The target was an invasion associated locus B family protein from Alphaproteobacteria.

Target sequence: MTGDGFMRRALVTTGAAIVAMAAAGFAHAQDQTQDRVVNGERFGAWTVNCEALAVNETVCVLNQRLVRSADRVFLAEFLAFDNAGEPGAFLAARVPLGVHFPSGFSIRPDQESEDVLELAWQSCATDLCEALIPLDAEQIEALSAADGAIAGYRPRFGADPLVFRVDLTGLADGLAALARATGNADADAGAEDDDTDASDAQTDQ

Starting binder sequence: HFTEGLSPKQKRRMIAIFDMMRDQLLYPMRNNLPSDSTREIPDDLRLVYHEDGTFNVVDADGKVLARFPAHL

Every structure and every effect on binding described here was computed by a predictive model, not measured.

The first design changed the binder's arginine 13 to tyrosine, in the helix, and proline 42 to isoleucine, in a loop. The pair was predicted to be harmless, with no real gain. Arg13 had formed a salt bridge with the target's Asp82, and tyrosine offered a neutral hydrogen bond instead. Ile42 added a backbone hydrogen bond to the target's Arg165, but its neighbor Ile41 lost one to Ser69. The starting binder remained the current lead.

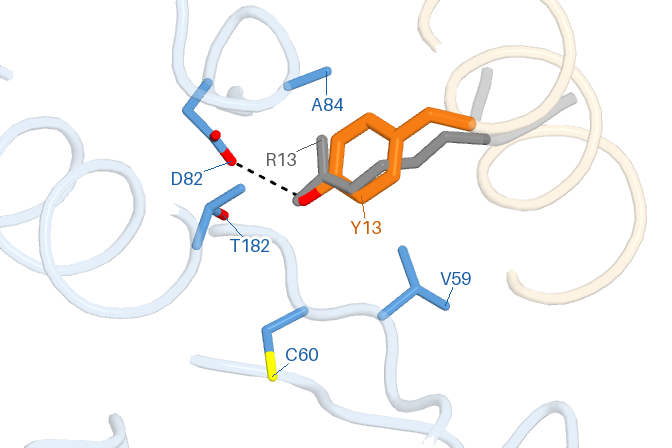
Arginine 13 to tyrosine near the target's Val59, Asp82 and Ala84, with the old side chain gray, the new one orange and target residues blue. Here and below, any dashes link polar atoms that lie close in one sampled model; some don't hold up in repeat predictions, and the text doesn't count them.

Changing methionine 20 to phenylalanine in the helix and phenylalanine 68 to valine in the fourth strand left predicted affinity about level, and neither was kept. Phe20 stayed against the target's Glu51 and traded Val59 for Leu53. The small Val68 only grazed the target's Arg108, where the ring had also covered Ser106 and Ile150, suggesting that this packing was dispensable.

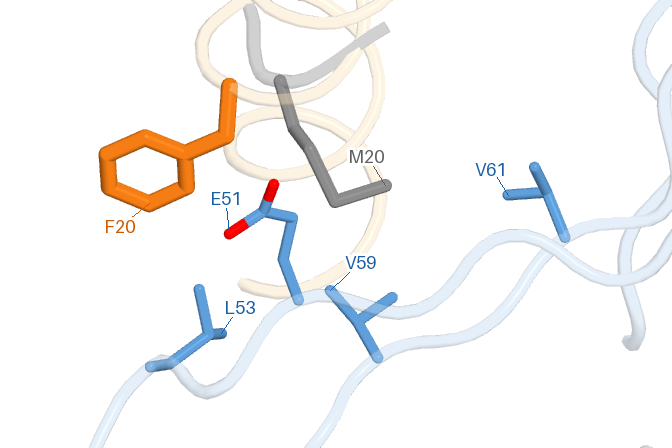
Methionine 20 to phenylalanine, with the target's Glu51, Leu53 and Val59.

With isoleucine 41 to glutamine in the first strand and phenylalanine 68 to leucine, predicted affinity increased. Gln41 preserved the backbone pairing with the target's Val67 and Ser69 and the packing against Leu66, Leu75 and Phe164. It also hydrogen bonded to the backbone of Arg165, which an isoleucine side chain cannot do. Leu68 made only light contact. The new bond was a plausible cause, though neither substitution was tested alone. This design became the current lead.

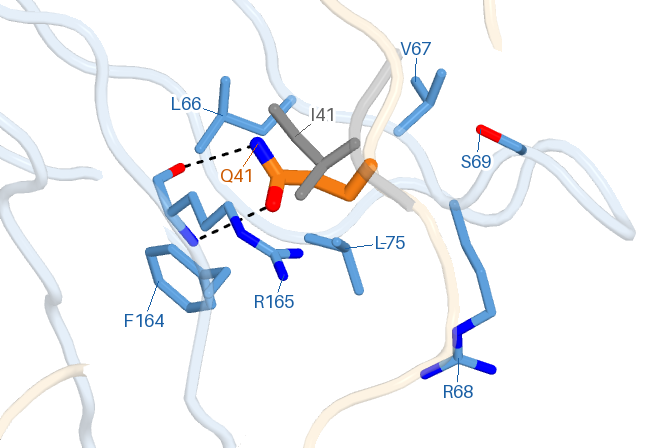
Isoleucine 41 to glutamine among the target's Leu66, Leu75, Phe164 and Arg165.

Leucine 65 to asparagine and leucine 68 to isoleucine, both in the fourth strand, were predicted to be harmful and were dropped. Leu65 had rested on the target's Ile150, whereas Asn65 lay against Arg108 and Gln111. Ile68 also settled against Arg108. Giving up a hydrophobic pairing for a polar side chain may have been the cost.

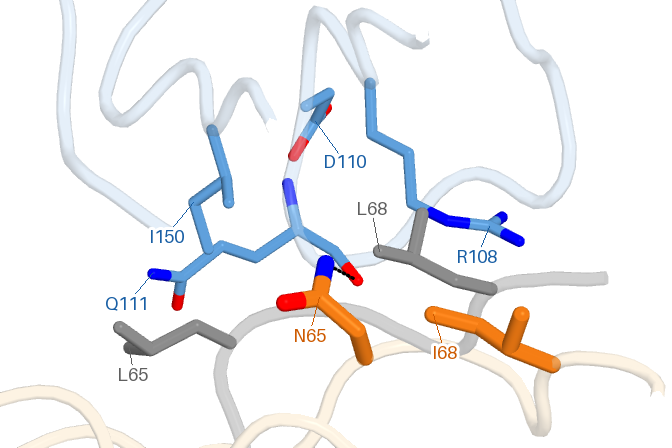
Leucine 65 to asparagine and leucine 68 to isoleucine near the target's Arg108, Gln111 and Ile150, with the old binder laid onto the new pose.

Arginine 13 to histidine, with aspartate 36 to proline in the loop before the first strand, was predicted to be neutral, so the current lead stood. Like tyrosine, histidine replaced the salt bridge to the target's Asp82 with a hydrogen bond, which suggested that a full positive charge was optional here. Pro36 kept the bond to the target's Thr47, which ran through the binder's backbone.

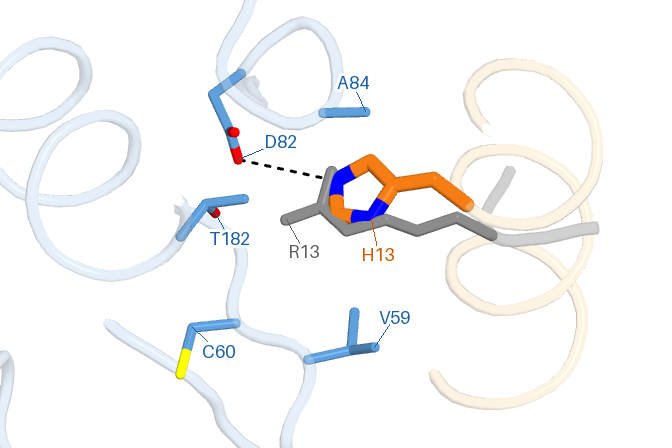
Arginine 13 to histidine beside the target's Asp82 and Ala84.

Predicted affinity decreased when phenylalanine 2 went to asparagine and leucine 72 to threonine, at opposite ends of the binder. Phe2 had covered the target's Leu132 and Pro134, while Asn2 found no stable partner. Leu72 had nestled against the target's Ser106, Gly152 and Tyr153 with a backbone hydrogen bond to Arg154, but Thr72 merely brushed His100 and Pro102. Either lost hydrophobic contact could have mattered, and both substitutions were discarded.

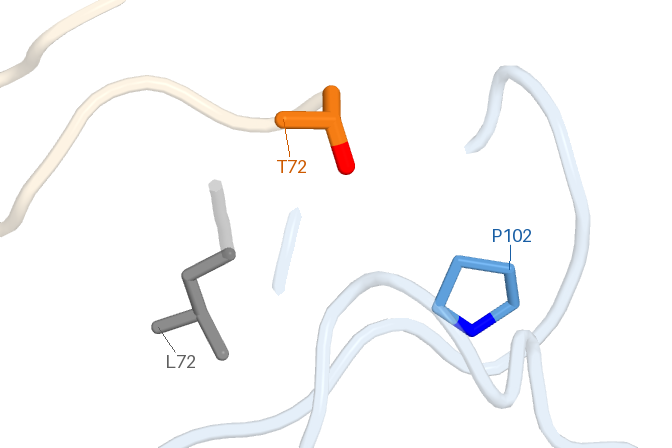
Leucine 72 to threonine near the target's Pro102, with the old binder laid onto the new pose.

Phenylalanine 18 to asparagine in the helix, with valine 57 to isoleucine in the third strand, was predicted to be very harmful and was not kept. Phe18 had lain across the target's Leu79, Ala92 and Glu130 and made a backbone hydrogen bond to Arg94. The small, polar Asn18 hardly reached this surface. Ile57 retained valine's contacts with the target's Ile150 and Val163, so the missing ring was the likelier cause.

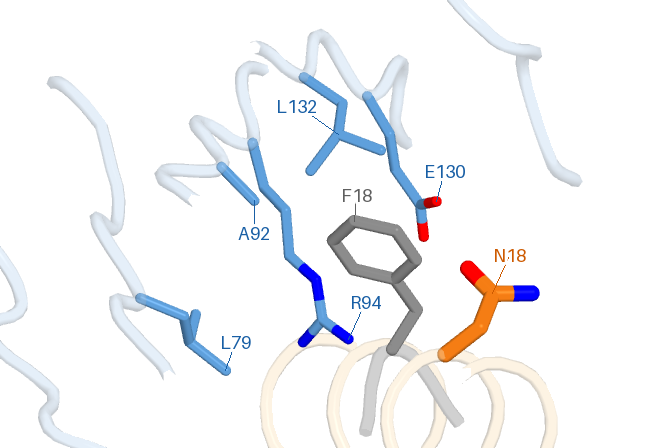
Phenylalanine 18 to asparagine, with the target's Leu79, Ala92, Arg94 and Glu130.

The next design took methionine 21 to asparagine in the helix and leucine 72 to asparagine, and predicted affinity decreased. Met21 had stretched across the target's Asn49, Asn63 and Leu79, whereas the shorter Asn21 only hydrogen bonded to Asn49. Asn72 made no lasting contact. One polar bond apparently did not make up for two nonpolar side chains, and the current lead was retained.

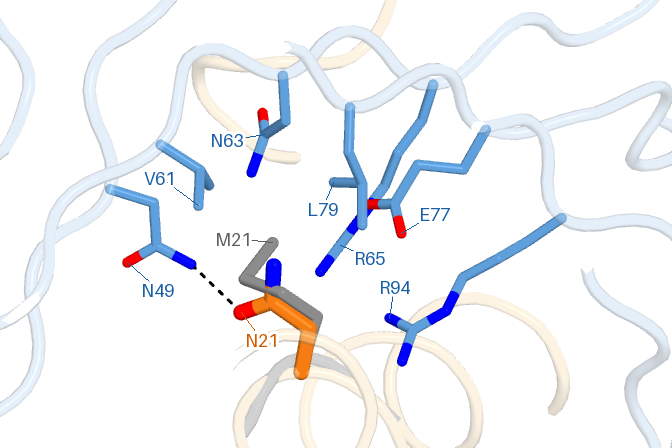
Methionine 21 to asparagine among the target's Asn49, Asn63 and Leu79.

Alanine 16 to phenylalanine and methionine 20 to tyrosine, one helical turn apart, were predicted to be helpful. Ala16 had reached only the target's Leu53, but the ring spread over Glu51, Ala52, Leu53 and Val59. Tyr20 kept Glu51 while giving up Val59 and Val61. The broader coverage from position 16 seemed the better explanation, and both substitutions passed into the current lead.

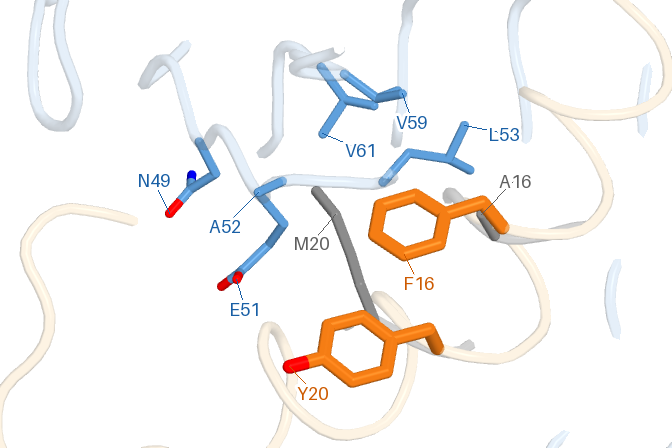
Alanine 16 to phenylalanine and methionine 20 to tyrosine over the target's Glu51, Ala52, Leu53 and Val59.

Leucine 47 to asparagine in the second strand and phenylalanine 55 to tryptophan in the third decreased predicted affinity and were set aside. Leu47 had packed against the target's Asp160, Pro161 and Val163, and asparagine exchanged this for a hydrogen bond to the Pro161 backbone. Trp55 kept Pro161 and added Arg154. The binder's Gln41 also lost its hold on Arg165, so the cost may have extended beyond the leucine's packing.

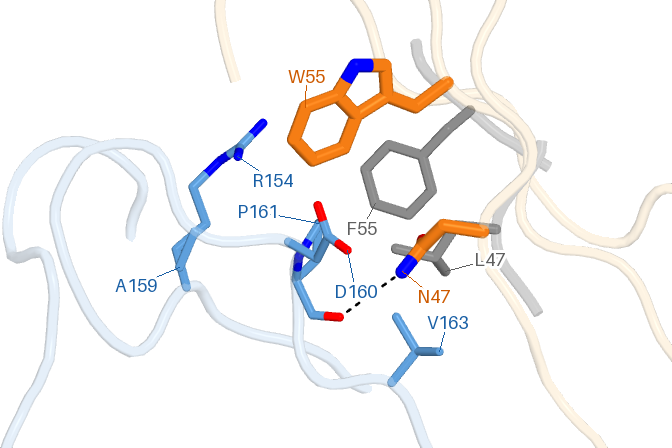
Leucine 47 to asparagine and phenylalanine 55 to tryptophan around the target's Arg154, Pro161 and Val163.

Combining phenylalanine 2 to valine with tyrosine 20 to tryptophan was predicted to be harmful, leaving the current lead in place. Val2 still touched the target's Leu132 and Pro134 but fell short of Phe90 and Gln122. Trp20 extended from the target's Glu51 to Asn49, Cys50 and Val61. Since position 20 gained contact, the smaller side chain at position 2 was the more likely liability.

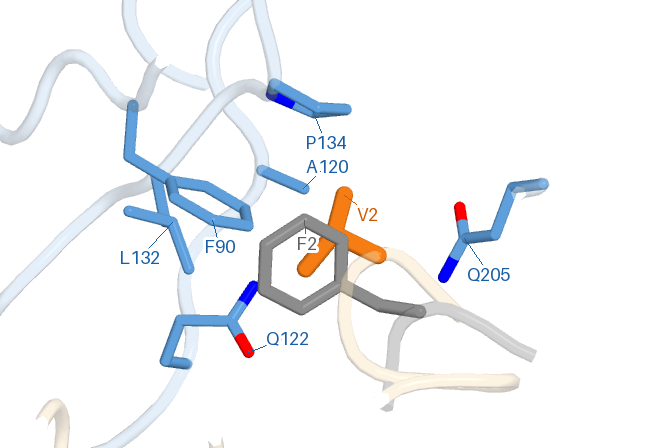
Phenylalanine 2 to valine near the target's Phe90, Gln122, Leu132 and Pro134.

Predicted affinity decreased sharply with two loop substitutions, aspartate 44 to serine and proline 69 to threonine, and neither went forward. Asp44 had formed a salt bridge with the target's Arg165, and Pro69 had sat against Ser106 and Val116. Neither replacement held a steady contact. The lost charge, the lost packing or a loop loosened by removing proline could each have contributed.

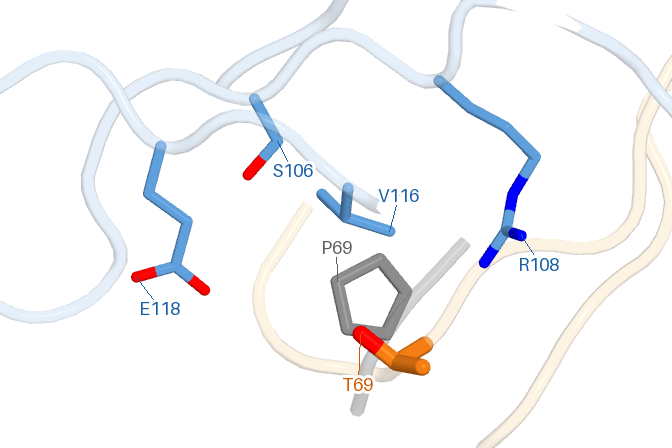
Proline 69 to threonine near the target's Ser106 and Val116.

Phenylalanine 2 to tyrosine, together with alanine 66 to tyrosine in the fourth strand, was predicted to be harmful and was dropped. Tyr2 kept the target's Gln122 and Leu132 but left Phe90 and Pro134, perhaps because its hydroxyl suited that nonpolar patch poorly. Tyr66 added contacts with the target's Asp110 and Gln111 and a hydrogen bond to the Arg108 backbone. These did not translate into a net gain, and the binder's Gln41 again let go of Arg165.

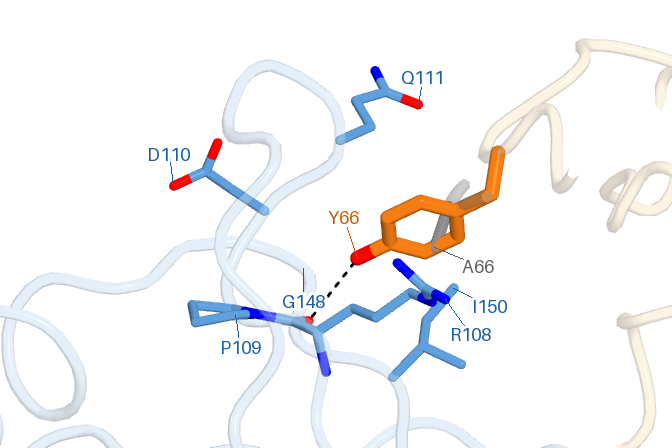
Alanine 66 to tyrosine among the target's Arg108, Asp110, Gln111 and Ile150.

Tyrosine 20 to tryptophan, paired this time with proline 28 to aspartate further along the helix, increased predicted affinity. Trp20 again covered the target's Asn49, Cys50, Glu51 and Val61. Pro28 had made no steady contact, whereas Asp28 formed a salt bridge with the target's Arg65. Removing a proline may also have eased the helix. Tryptophan had now appeared in both a loss and a gain, so its own share was uncertain. This design became the current lead.

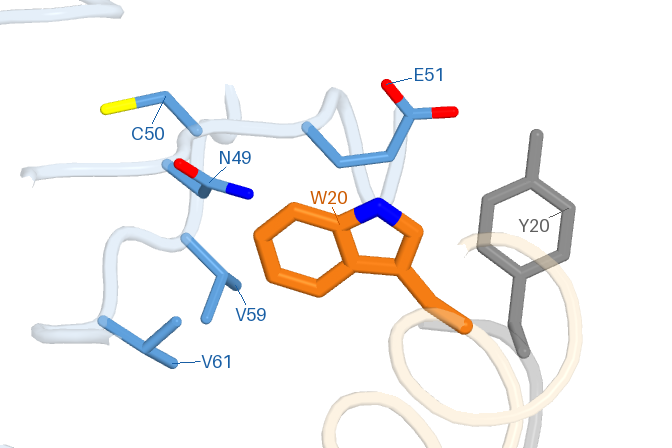
Tyrosine 20 to tryptophan against the target's Asn49, Cys50, Glu51 and Val61.

Phenylalanine 18 to asparagine with glutamine 41 to tyrosine was predicted to be severely harmful, and neither was adopted. The binder took a different pose. Asn18 left the target's Leu79, Phe81 and Leu132 patch for His100 and Pro102. Tyr41 lay against the target's Arg65, without the strand pairing to Val67 and Ser69. Both designs carrying Asn18 had fared very poorly, although the bulky tyrosine may have contributed here.

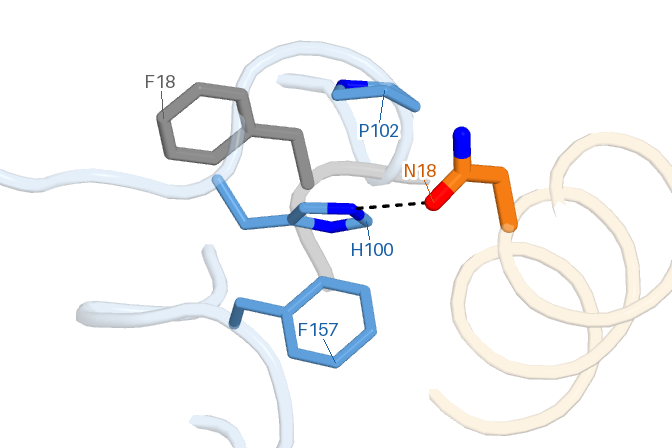
Phenylalanine 18 to asparagine near the target's His100 and Pro102, with the old binder laid onto the new pose.

The best design overall carried Phe16, Trp20, Asp28, Gln41 and Leu68. Its predicted affinity was far higher than that of the starting binder, and its interface was modelled with confidence.

Final binder sequence: HFTEGLSPKQKRRMIFIFDWMRDQLLYDMRNNLPSDSTREQPDDLRLVYHEDGTFNVVDADGKVLARLPAHL

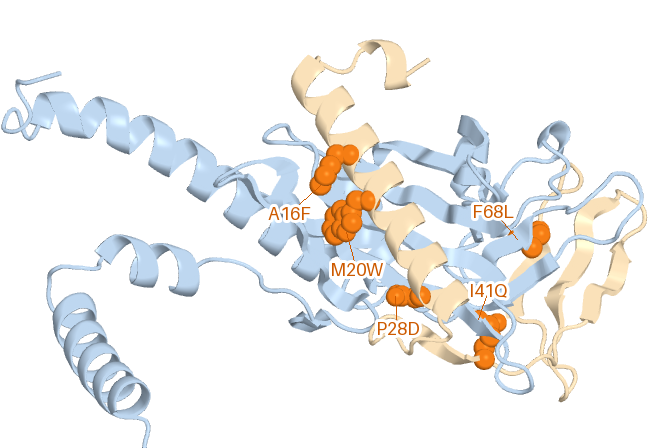
The whole final complex, with the target pale blue, the binder pale orange and side chains that differ from the start as orange spheres.

Because substitutions came in pairs, the preferences at single positions were inferences. The predictions favored a helix presenting large nonpolar side chains to the target's strands: Phe18 over Leu79, Phe81 and Leu132, Met21 beside it, and aromatic rings at 16 and 20 around Glu51. They also favored a binder strand paired with the target's Arg65 to Ser69, with Gln41 reaching the Arg165 backbone, and aspartates at 28 and 44 facing the target's Arg65 and Arg165. Around this core, the preferred binder residues were Phe2, Pro69 and leucines at 47, 65 and 72. Position 13 accepted other hydrogen bond donors, and position 68 did not need a ring.

The predictions disfavored swapping the nonpolar contact residues for small polar ones, above all at position 18, even where a hydrogen bond was gained. Every design that replaced Phe2 or Leu72 lost predicted affinity, and the steepest losses also included the design that removed Asp44 and Pro69 together.